# Side-chain swaps in an antibody Fv modelled against a Helicobacter protein

The target was the dihydroneopterin aldolase/epimerase domain-containing protein from Helicobacter.

Target sequence: MEQITLHIENLTFEAIIGILECERLNPQKILVEAHITYTYQSEHYLDYVLISEIIRHHLQTKTYELLESALIDIIDDLKAQFNTITCITLCIKKPDILAPLVVGASVTKTF

Starting Fv, with the heavy chain (HC) and light chain (LC) each numbered sequentially: VH: EVTLKESGPALVKPTQTLTLTCTFSGFSRSPSSTDIGWIRQPPGKALEWLANIYSLNQKVYNPSLKNRLTISKDTSKNQVVLTMTNMDPVDTATYYCARVRGLAFDVWGQGTMVTVSS VL: DIQMTQSPSSLSASVGDRVTITCLASEDVRLFLAWYQQKPGKAPKLLIYATKYLQSGVPSRFSGSGSGTDYTLTISSLQPEDFATYYCQQNYDVPFTFGGGTKVEIK

Predicted complex (target, then binder):
């Protein structure tokens, strides 16, 4: 059995996220990076295109307020759907809201 | 074990407001574990999605019914409530609540039949 | 709204047959496609999510495939308990729409 890490980098799109009034009303650009480690056996691989789309879909449909809530929710959902996952690092950044300061949060969770 | 059960009136007159309650148990403290949706099925017909309420109280409605639907959550009672105004005979259906997990409805209640007639 | 067209609307098959059900979306649903089984008088049961991933407890004779607008559910060897109505559903874009159903009957 092998441990494989998927690399998802430079995932960029607009979403409603944050607690500020302007953030609740207007989509903003976000930058997402994910590293997903899973147990690979018998050619049962995880599809990084699908996982990227799942991450984007959650961020675009659930209109999260806190970055921390988004990170935890997405990580738990991915683990629940893909039981072979053993570790997830997820990072979400908001490059524009306090420009030139780039703010964000990340979480690493091992299972 | 996650369980869900719908409750509400079996018969509603046209123009009245329908109130349905979904009572759930076995949910964990994870934010995503309490995401609940409502789906209906007219007799002999396909399923129609109505609304979702997510664990952080975010709400998404079917646009065709948005003006008639209200969804709310009372976590102290482990309940989700769906209200649908101005009922019409075409709204006769079995109404289901279900857990939203990932990209699907993975656990369903048994459903409650609602008939709308004079 | 994304329209989901299932075919066939019904089919007759024998135990042991390979059964294929098709779901056509009016727009690309980017693999956000689920399949449900429903028996008369019962709630739907999730079989497959995200095109190809089996829900826990679902027999391996069920499989899903597809991409873009075209998706299929396959039952490799039909069993007596598989006679039911099957629905696809897209959960890519609101409203989250279901197909019209495919009734699988005993031949």

Every structure and binding outcome described here was predicted by computation, and none was measured.

## 1. HC Tyr54 and HC Leu56

The first variant put tryptophan in place of HC Tyr54 and arginine in place of HC Leu56, both in CDR-H2, and was predicted to bind better than the starting design. Tryptophan lay against target Lys62, as tyrosine had. Whereas leucine had only grazed target Ser69, arginine rested on it, hydrogen-bonded to it and formed a salt bridge with target Asp73. These polar contacts may have helped, but neither swap was tested alone. The variant became the template for further swaps.

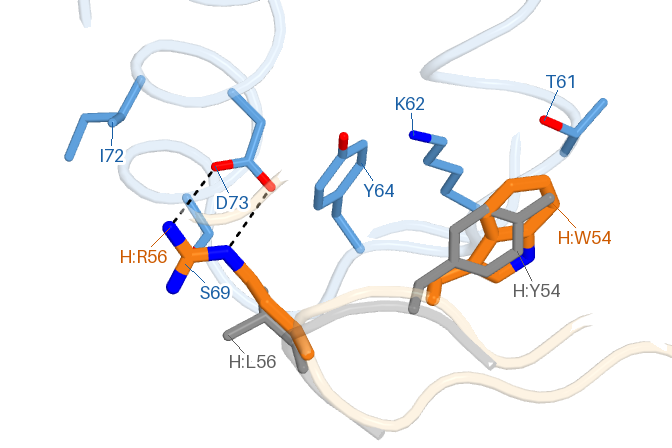
HC Trp54 and HC Arg56 (orange) are shown with the old side chains (gray) and target residues including Lys62, Ser69 and Asp73 (blue). In every panel, a dashed line is a polar contact in that particular model; the text goes by what most predictions agree on, which may be fewer bonds.

## 2. LC Tyr49

Phenylalanine in place of LC Tyr49, a framework residue, left predicted affinity about the same. Either ring only brushed target Gln81, so the hydroxyl appeared to add little in this pose. The template was kept.

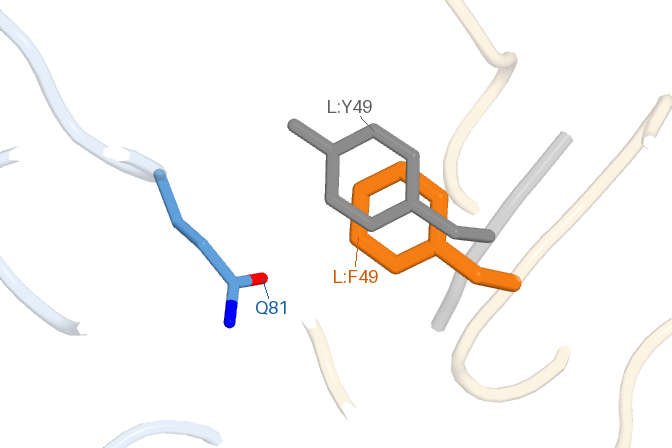
Phenylalanine replaces LC Tyr49 near target Gln81.

## 3. HC Pro31

Lysine in place of HC Pro31, in CDR-H1, caused a large predicted loss and was discarded. Proline had made marginal contact with target Asp73 and Asp76. Although lysine might seem suited to those acids, the variant could not be placed reliably on the target, so contacts did not explain the loss.

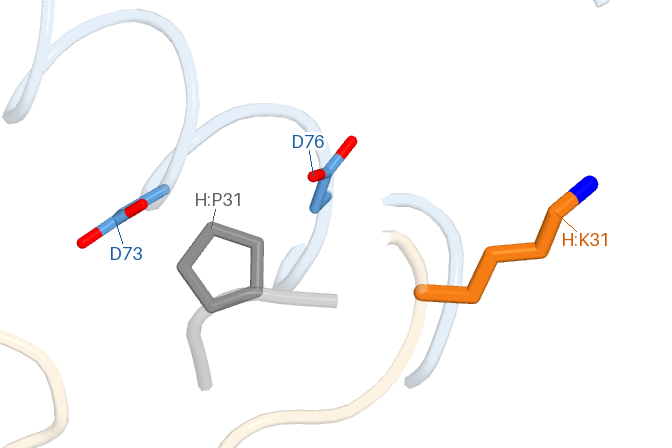
The HC Lys31 variant is laid onto the template's pose beside target Asp73 and Asp76.

## 4. HC Ser30

With threonine in place of HC Ser30, in CDR-H1, the Fv was predicted to bind about as well as the template. Both small hydroxyl side chains skimmed target Asp76. The hydrogen bond from HC Arg56 to target Ser69 disappeared without evident cost. Serine was retained.

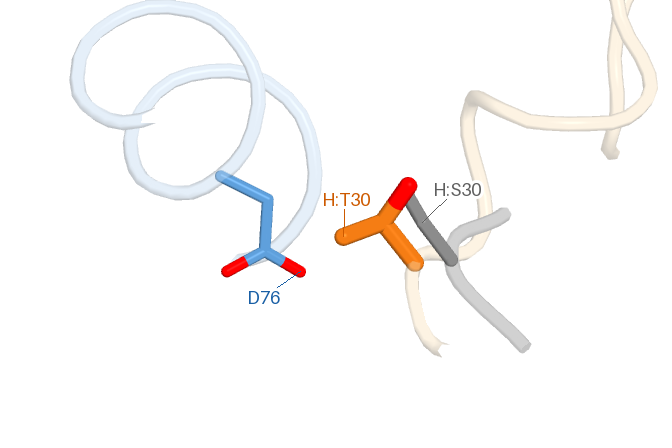
Threonine replaces HC Ser30 near target Asp76.

## 5. HC Asp35

Glutamate in place of HC Asp35, in CDR-H1, brought no clear predicted gain or loss. The longer acid preserved the salt bridge with target Lys62, suggesting that charge mattered more than reach. Contacts elsewhere with target Ser69, Asp77 and Phe82 were lost, and the template kept aspartate.

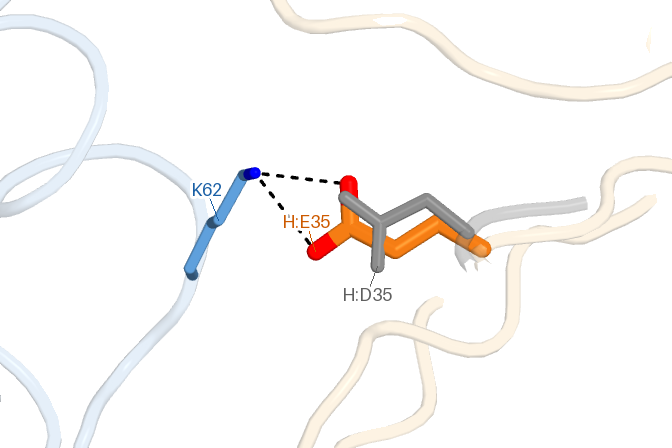
Glutamate replaces HC Asp35 beside target Lys62.

## 6. HC Pro31 and HC Arg56

Serine in place of HC Pro31, together with asparagine in place of HC Arg56, left predicted binding essentially level. Serine made no lasting target contact. Asparagine gave up arginine's contacts with target Ser69 and Asp73 and hydrogen-bonded to the backbone of target Lys62, while HC Gln58 switched from that backbone to target Thr63. The arginine's salt bridge thus seemed replaceable. Neither swap was adopted.

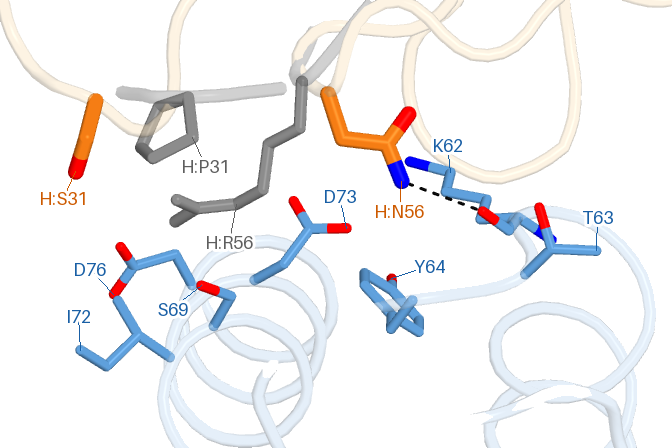
The swaps to HC Ser31 and HC Asn56 are shown with target Lys62, Thr63, Ser69, Asp73 and Asp76.

## 7. HC Asp35 and HC Leu103

A variant with isoleucine in place of HC Asp35 and arginine in place of HC Leu103, in CDR-H3, was far less likely to bind, by the model. In the template, aspartate had paired with target Lys62 and leucine had rested on target Ile54. No dependable pose emerged for the variant, which was dropped. Removing the salt bridge, bringing a charge to a hydrophobic contact, or both could have been responsible.

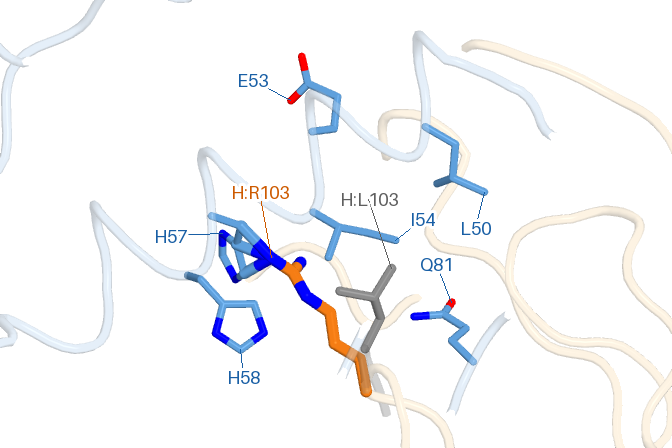
Arginine replaces HC Leu103, with target Glu53, Ile54 and His57 among the residues drawn.

## 8. HC Gly102

Predicted affinity hardly moved with asparagine in place of HC Gly102, in CDR-H3. Glycine's backbone hydrogen bond to target Asp77 gave way to packing against target Gln81, apparently an even trade. The template was unchanged.

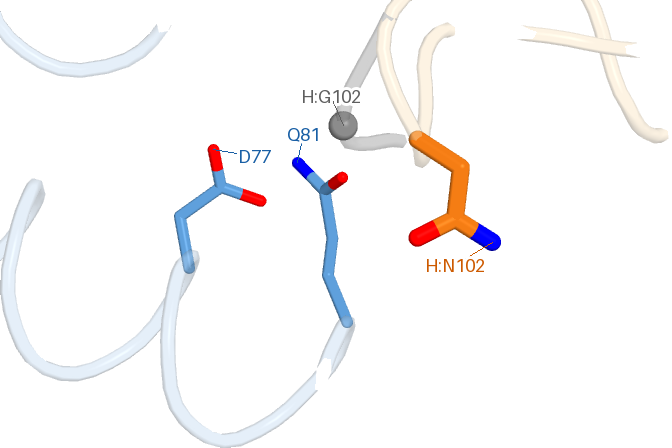
Asparagine replaces HC Gly102 near target Asp77 and Gln81.

## 9. HC Leu103 and LC Tyr53

With asparagine in place of HC Leu103 and glycine in place of LC Tyr53, in CDR-L2, the Fv was expected to be a weaker binder. Asparagine exchanged leucine's contact with target Ile54 for packing and a hydrogen bond at target His57. Glycine lost the ring's contacts with target Leu50 and Phe82, and LC Ala50 also parted from target Leu50. Reduced hydrophobic packing was a plausible cause, and both swaps were set aside.

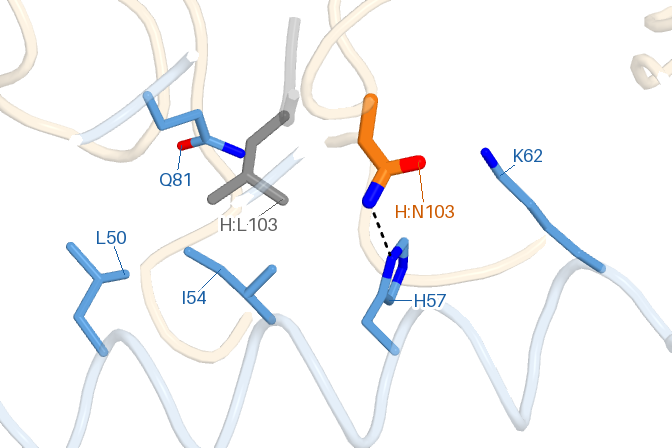
Asparagine replaces HC Leu103 near target Leu50, Ile54 and His57.

## 10. LC Arg30

Glutamate in place of LC Arg30, in CDR-L1, made little difference to predicted binding. Arginine had formed a salt bridge with target Glu53 while lying near the like charge of target Arg56; glutamate paired with target Arg56 instead. LC Tyr53 gained a hydrogen bond to target Asp47, but contacts with target Leu50, Ser69 and Asp77 were lost. This mixed patch seemed to accept either charge, and arginine stayed.

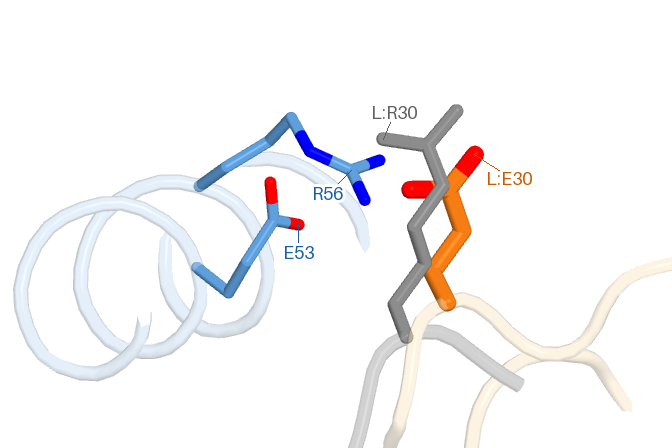
Glutamate replaces LC Arg30 beside target Glu53 and Arg56.

## 11. HC Asp35 and HC Ser55

Predicted affinity decreased with proline in place of HC Asp35 and arginine in place of HC Ser55, in CDR-H2. Proline lost the salt bridge with target Lys62, and arginine, much like serine, made only glancing contact around target Asp73. The LC gained contacts with target Tyr45, Leu50 and Phe82, although LC Asn91 lost its backbone hydrogen bond to target His57. The missing acid was a likely contributor, and neither swap was kept.

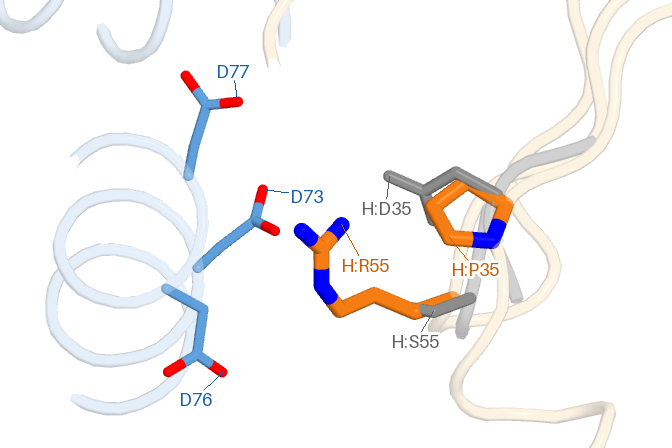
The swaps to HC Pro35 and HC Arg55 are shown with target Asp73, Asp76 and Asp77, the old binder laid onto the new pose.

## 12. HC Gly102

Arginine in place of HC Gly102 left the Fv about as likely to bind, by the model. Like asparagine, it leaned on target Gln81 and gave up the backbone hydrogen bond to target Asp77. A long side chain appeared to be tolerated without benefit, so glycine remained.

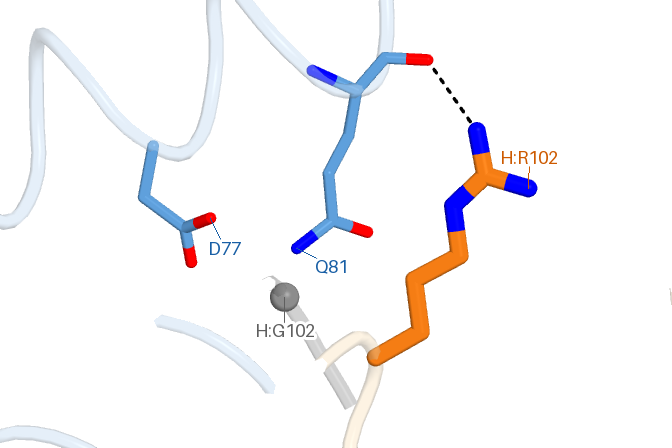
Arginine replaces HC Gly102 near target Asp77 and Gln81.

## 13. HC Leu103

Glutamine in place of HC Leu103 was predicted to bind comparably and was not carried forward. Packing moved from target Ile54 to target His57, LC Leu31 met target Leu50, and HC Arg56 lost its hydrogen bond to target Ser69. Tolerance of an amide here suggested that the predicted loss in variant 9 owed more to removing LC Tyr53.

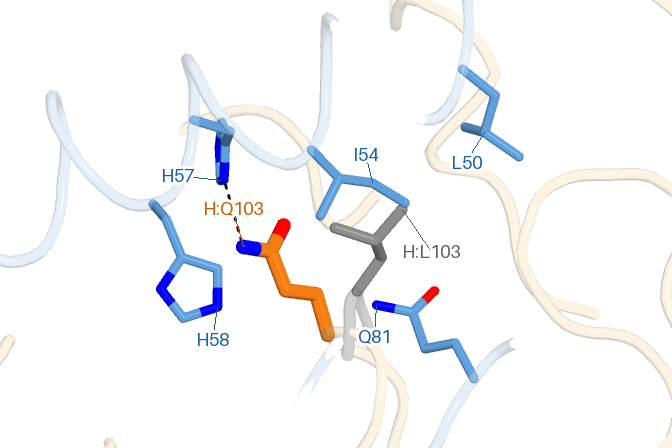
Glutamine replaces HC Leu103 near target Leu50, Ile54 and His57.

## 14. HC Leu103 and LC Phe32

Proline in place of HC Leu103, combined with glycine in place of LC Phe32 in CDR-L1, produced a predicted gain. Proline sat against target His57 rather than target Ile54. Phenylalanine had covered target Glu53, Ile54 and His57, whereas glycine scarcely reached the first of these.

The pose shifted: LC Leu31 settled on target Glu53, LC Tyr49 met target Leu50, and LC Tyr53 hydrogen-bonded to target Asp47. Hydrogen bonds to target Ser69 and Asp77 were lost, as was the LC Arg30 salt bridge. Removing a bulky ring and stiffening CDR-H3 may have let the Fv seat better, though the effects were not separated. This variant became the template.

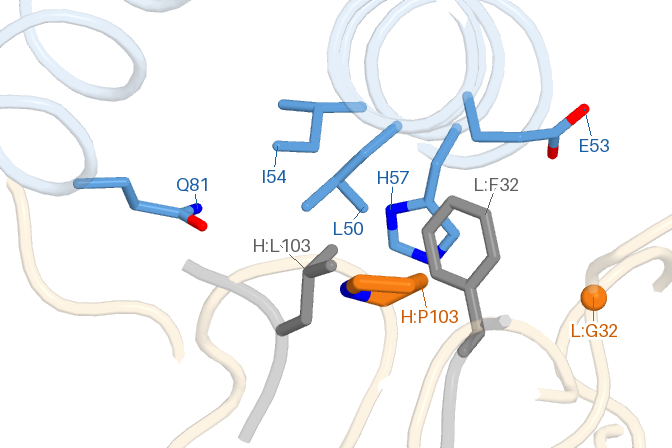
The swaps to HC Pro103 and LC Gly32 are shown with target Leu50, Glu53, Ile54 and His57.

## 15. HC Arg29 and HC Asp35

With tyrosine in place of HC Arg29 and proline in place of HC Asp35, both in CDR-H1, the Fv was predicted to bind far worse. Arginine had made no consistent target contact, whereas aspartate had paired with target Lys62. The variant's pose was too uncertain to interpret, but loss of the acid was again a suspect, as was altered loop shape. The template stood.

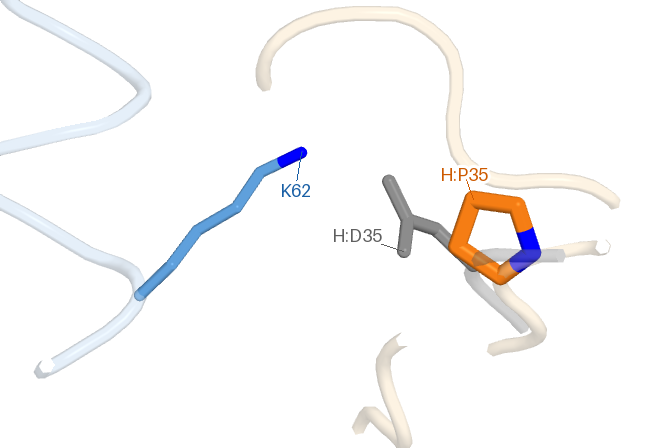
The variant carrying HC Pro35 is laid onto the template's pose near target Lys62.

## 16. HC Ser55 and LC Tyr53

Threonine in place of HC Ser55 and asparagine in place of LC Tyr53 gave a predicted loss. Serine's hydrogen bond to target Asp73, present in this template, vanished. Tyrosine had hydrogen-bonded to target Asp47 and lain across it and target Leu50, but the shorter asparagine only brushed the leucine. The pose moved, with further contacts lost at target Glu53 and Lys62. Either swap could have contributed, and both were rejected.

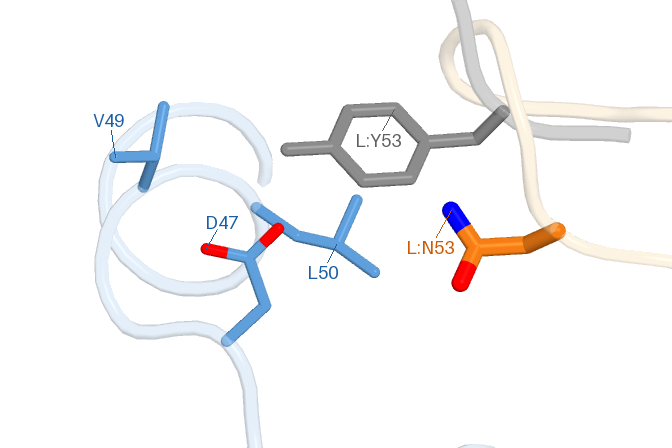
Asparagine replaces LC Tyr53 near target Asp47, Val49 and Leu50.

## 17. HC Gly102

Predicted affinity increased with serine in place of HC Gly102. In this template, glycine had only grazed target His57 and Gln81. Serine packed against target His57, hydrogen-bonded to target His57, His58 and Lys62, and used its backbone to bond to target Gln81. HC Arg101 also gained packing on target Gln81, and LC Asn91 on target His57. A small hydroxyl side chain apparently suited this polar cluster, and the variant became the template.

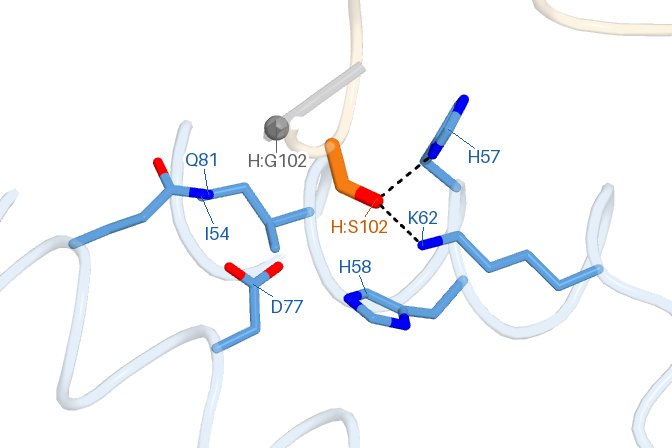
Serine replaces HC Gly102 among target His57, His58, Lys62 and Gln81.

## 18. HC Pro31 and LC Asn91

Threonine in place of HC Pro31 and valine in place of LC Asn91, in CDR-L3, yielded a binder of similar expected strength. Neither proline nor threonine engaged the target steadily. Valine lay against target His57 as asparagine had, suggesting that the amide was dispensable, and HC Pro103 gained contact with target Glu53. The template was retained.

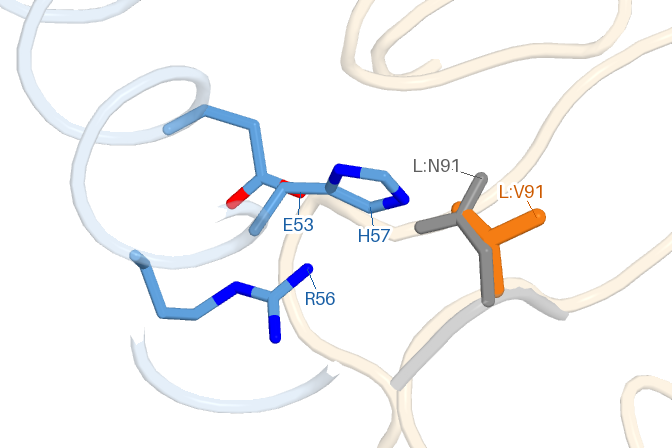
Valine replaces LC Asn91 near target Glu53, Arg56 and His57.

## Final design and the target's preferences

Variant 17 was the best overall, with a confidently modelled interface, and was predicted to bind far better than the starting Fv. It carried HC Trp54, HC Arg56, HC Ser102, HC Pro103 and LC Gly32.

Final sequence: VH: EVTLKESGPALVKPTQTLTLTCTFSGFSRSPSSTDIGWIRQPPGKALEWLANIWSRNQKVYNPSLKNRLTISKDTSKNQVVLTMTNMDPVDTATYYCARVRSPAFDVWGQGTMVTVSS VL: DIQMTQSPSSLSASVGDRVTITCLASEDVRLGLAWYQQKPGKAPKLLIYATKYLQSGVPSRFSGSGSGTDYTLTISSLQPEDFATYYCQQNYDVPFTFGGGTKVEIK

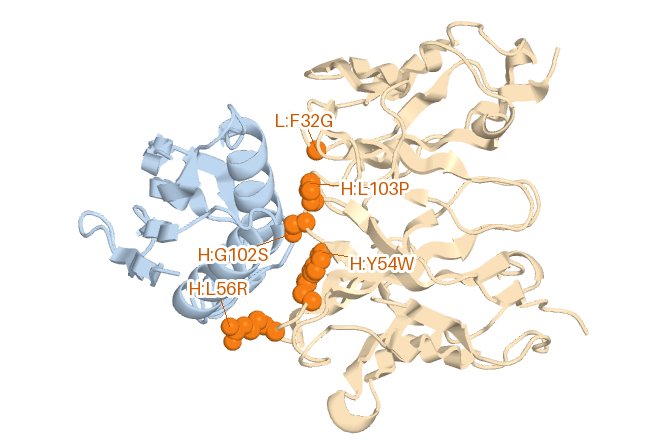
The final complex is shown with the target in pale blue, the binder in pale orange and the side chains changed from the start as orange spheres.

The predictions favored an interface centered on target His57 and Lys62. An acid at HC position 35 paired with the lysine, an aromatic ring at HC position 54 lay against it, and serine at HC position 102 hydrogen-bonded to both residues. Larger side chains at HC position 102 gave no predicted gain, although they were tried only before the pose shifted.

Around that center, the model favored HC Pro103 together with LC Gly32, and a tyrosine at LC position 53 to span target Asp47 and Leu50. Arginine at HC position 56 complemented target Asp73, though asparagine appeared acceptable. Either charge served at LC position 30.

The predictions argued against lysine at HC position 31, where serine and threonine were tolerated. They also disfavored every variant that removed the acid at HC position 35 or the ring at LC position 53, although each such removal came with a second swap.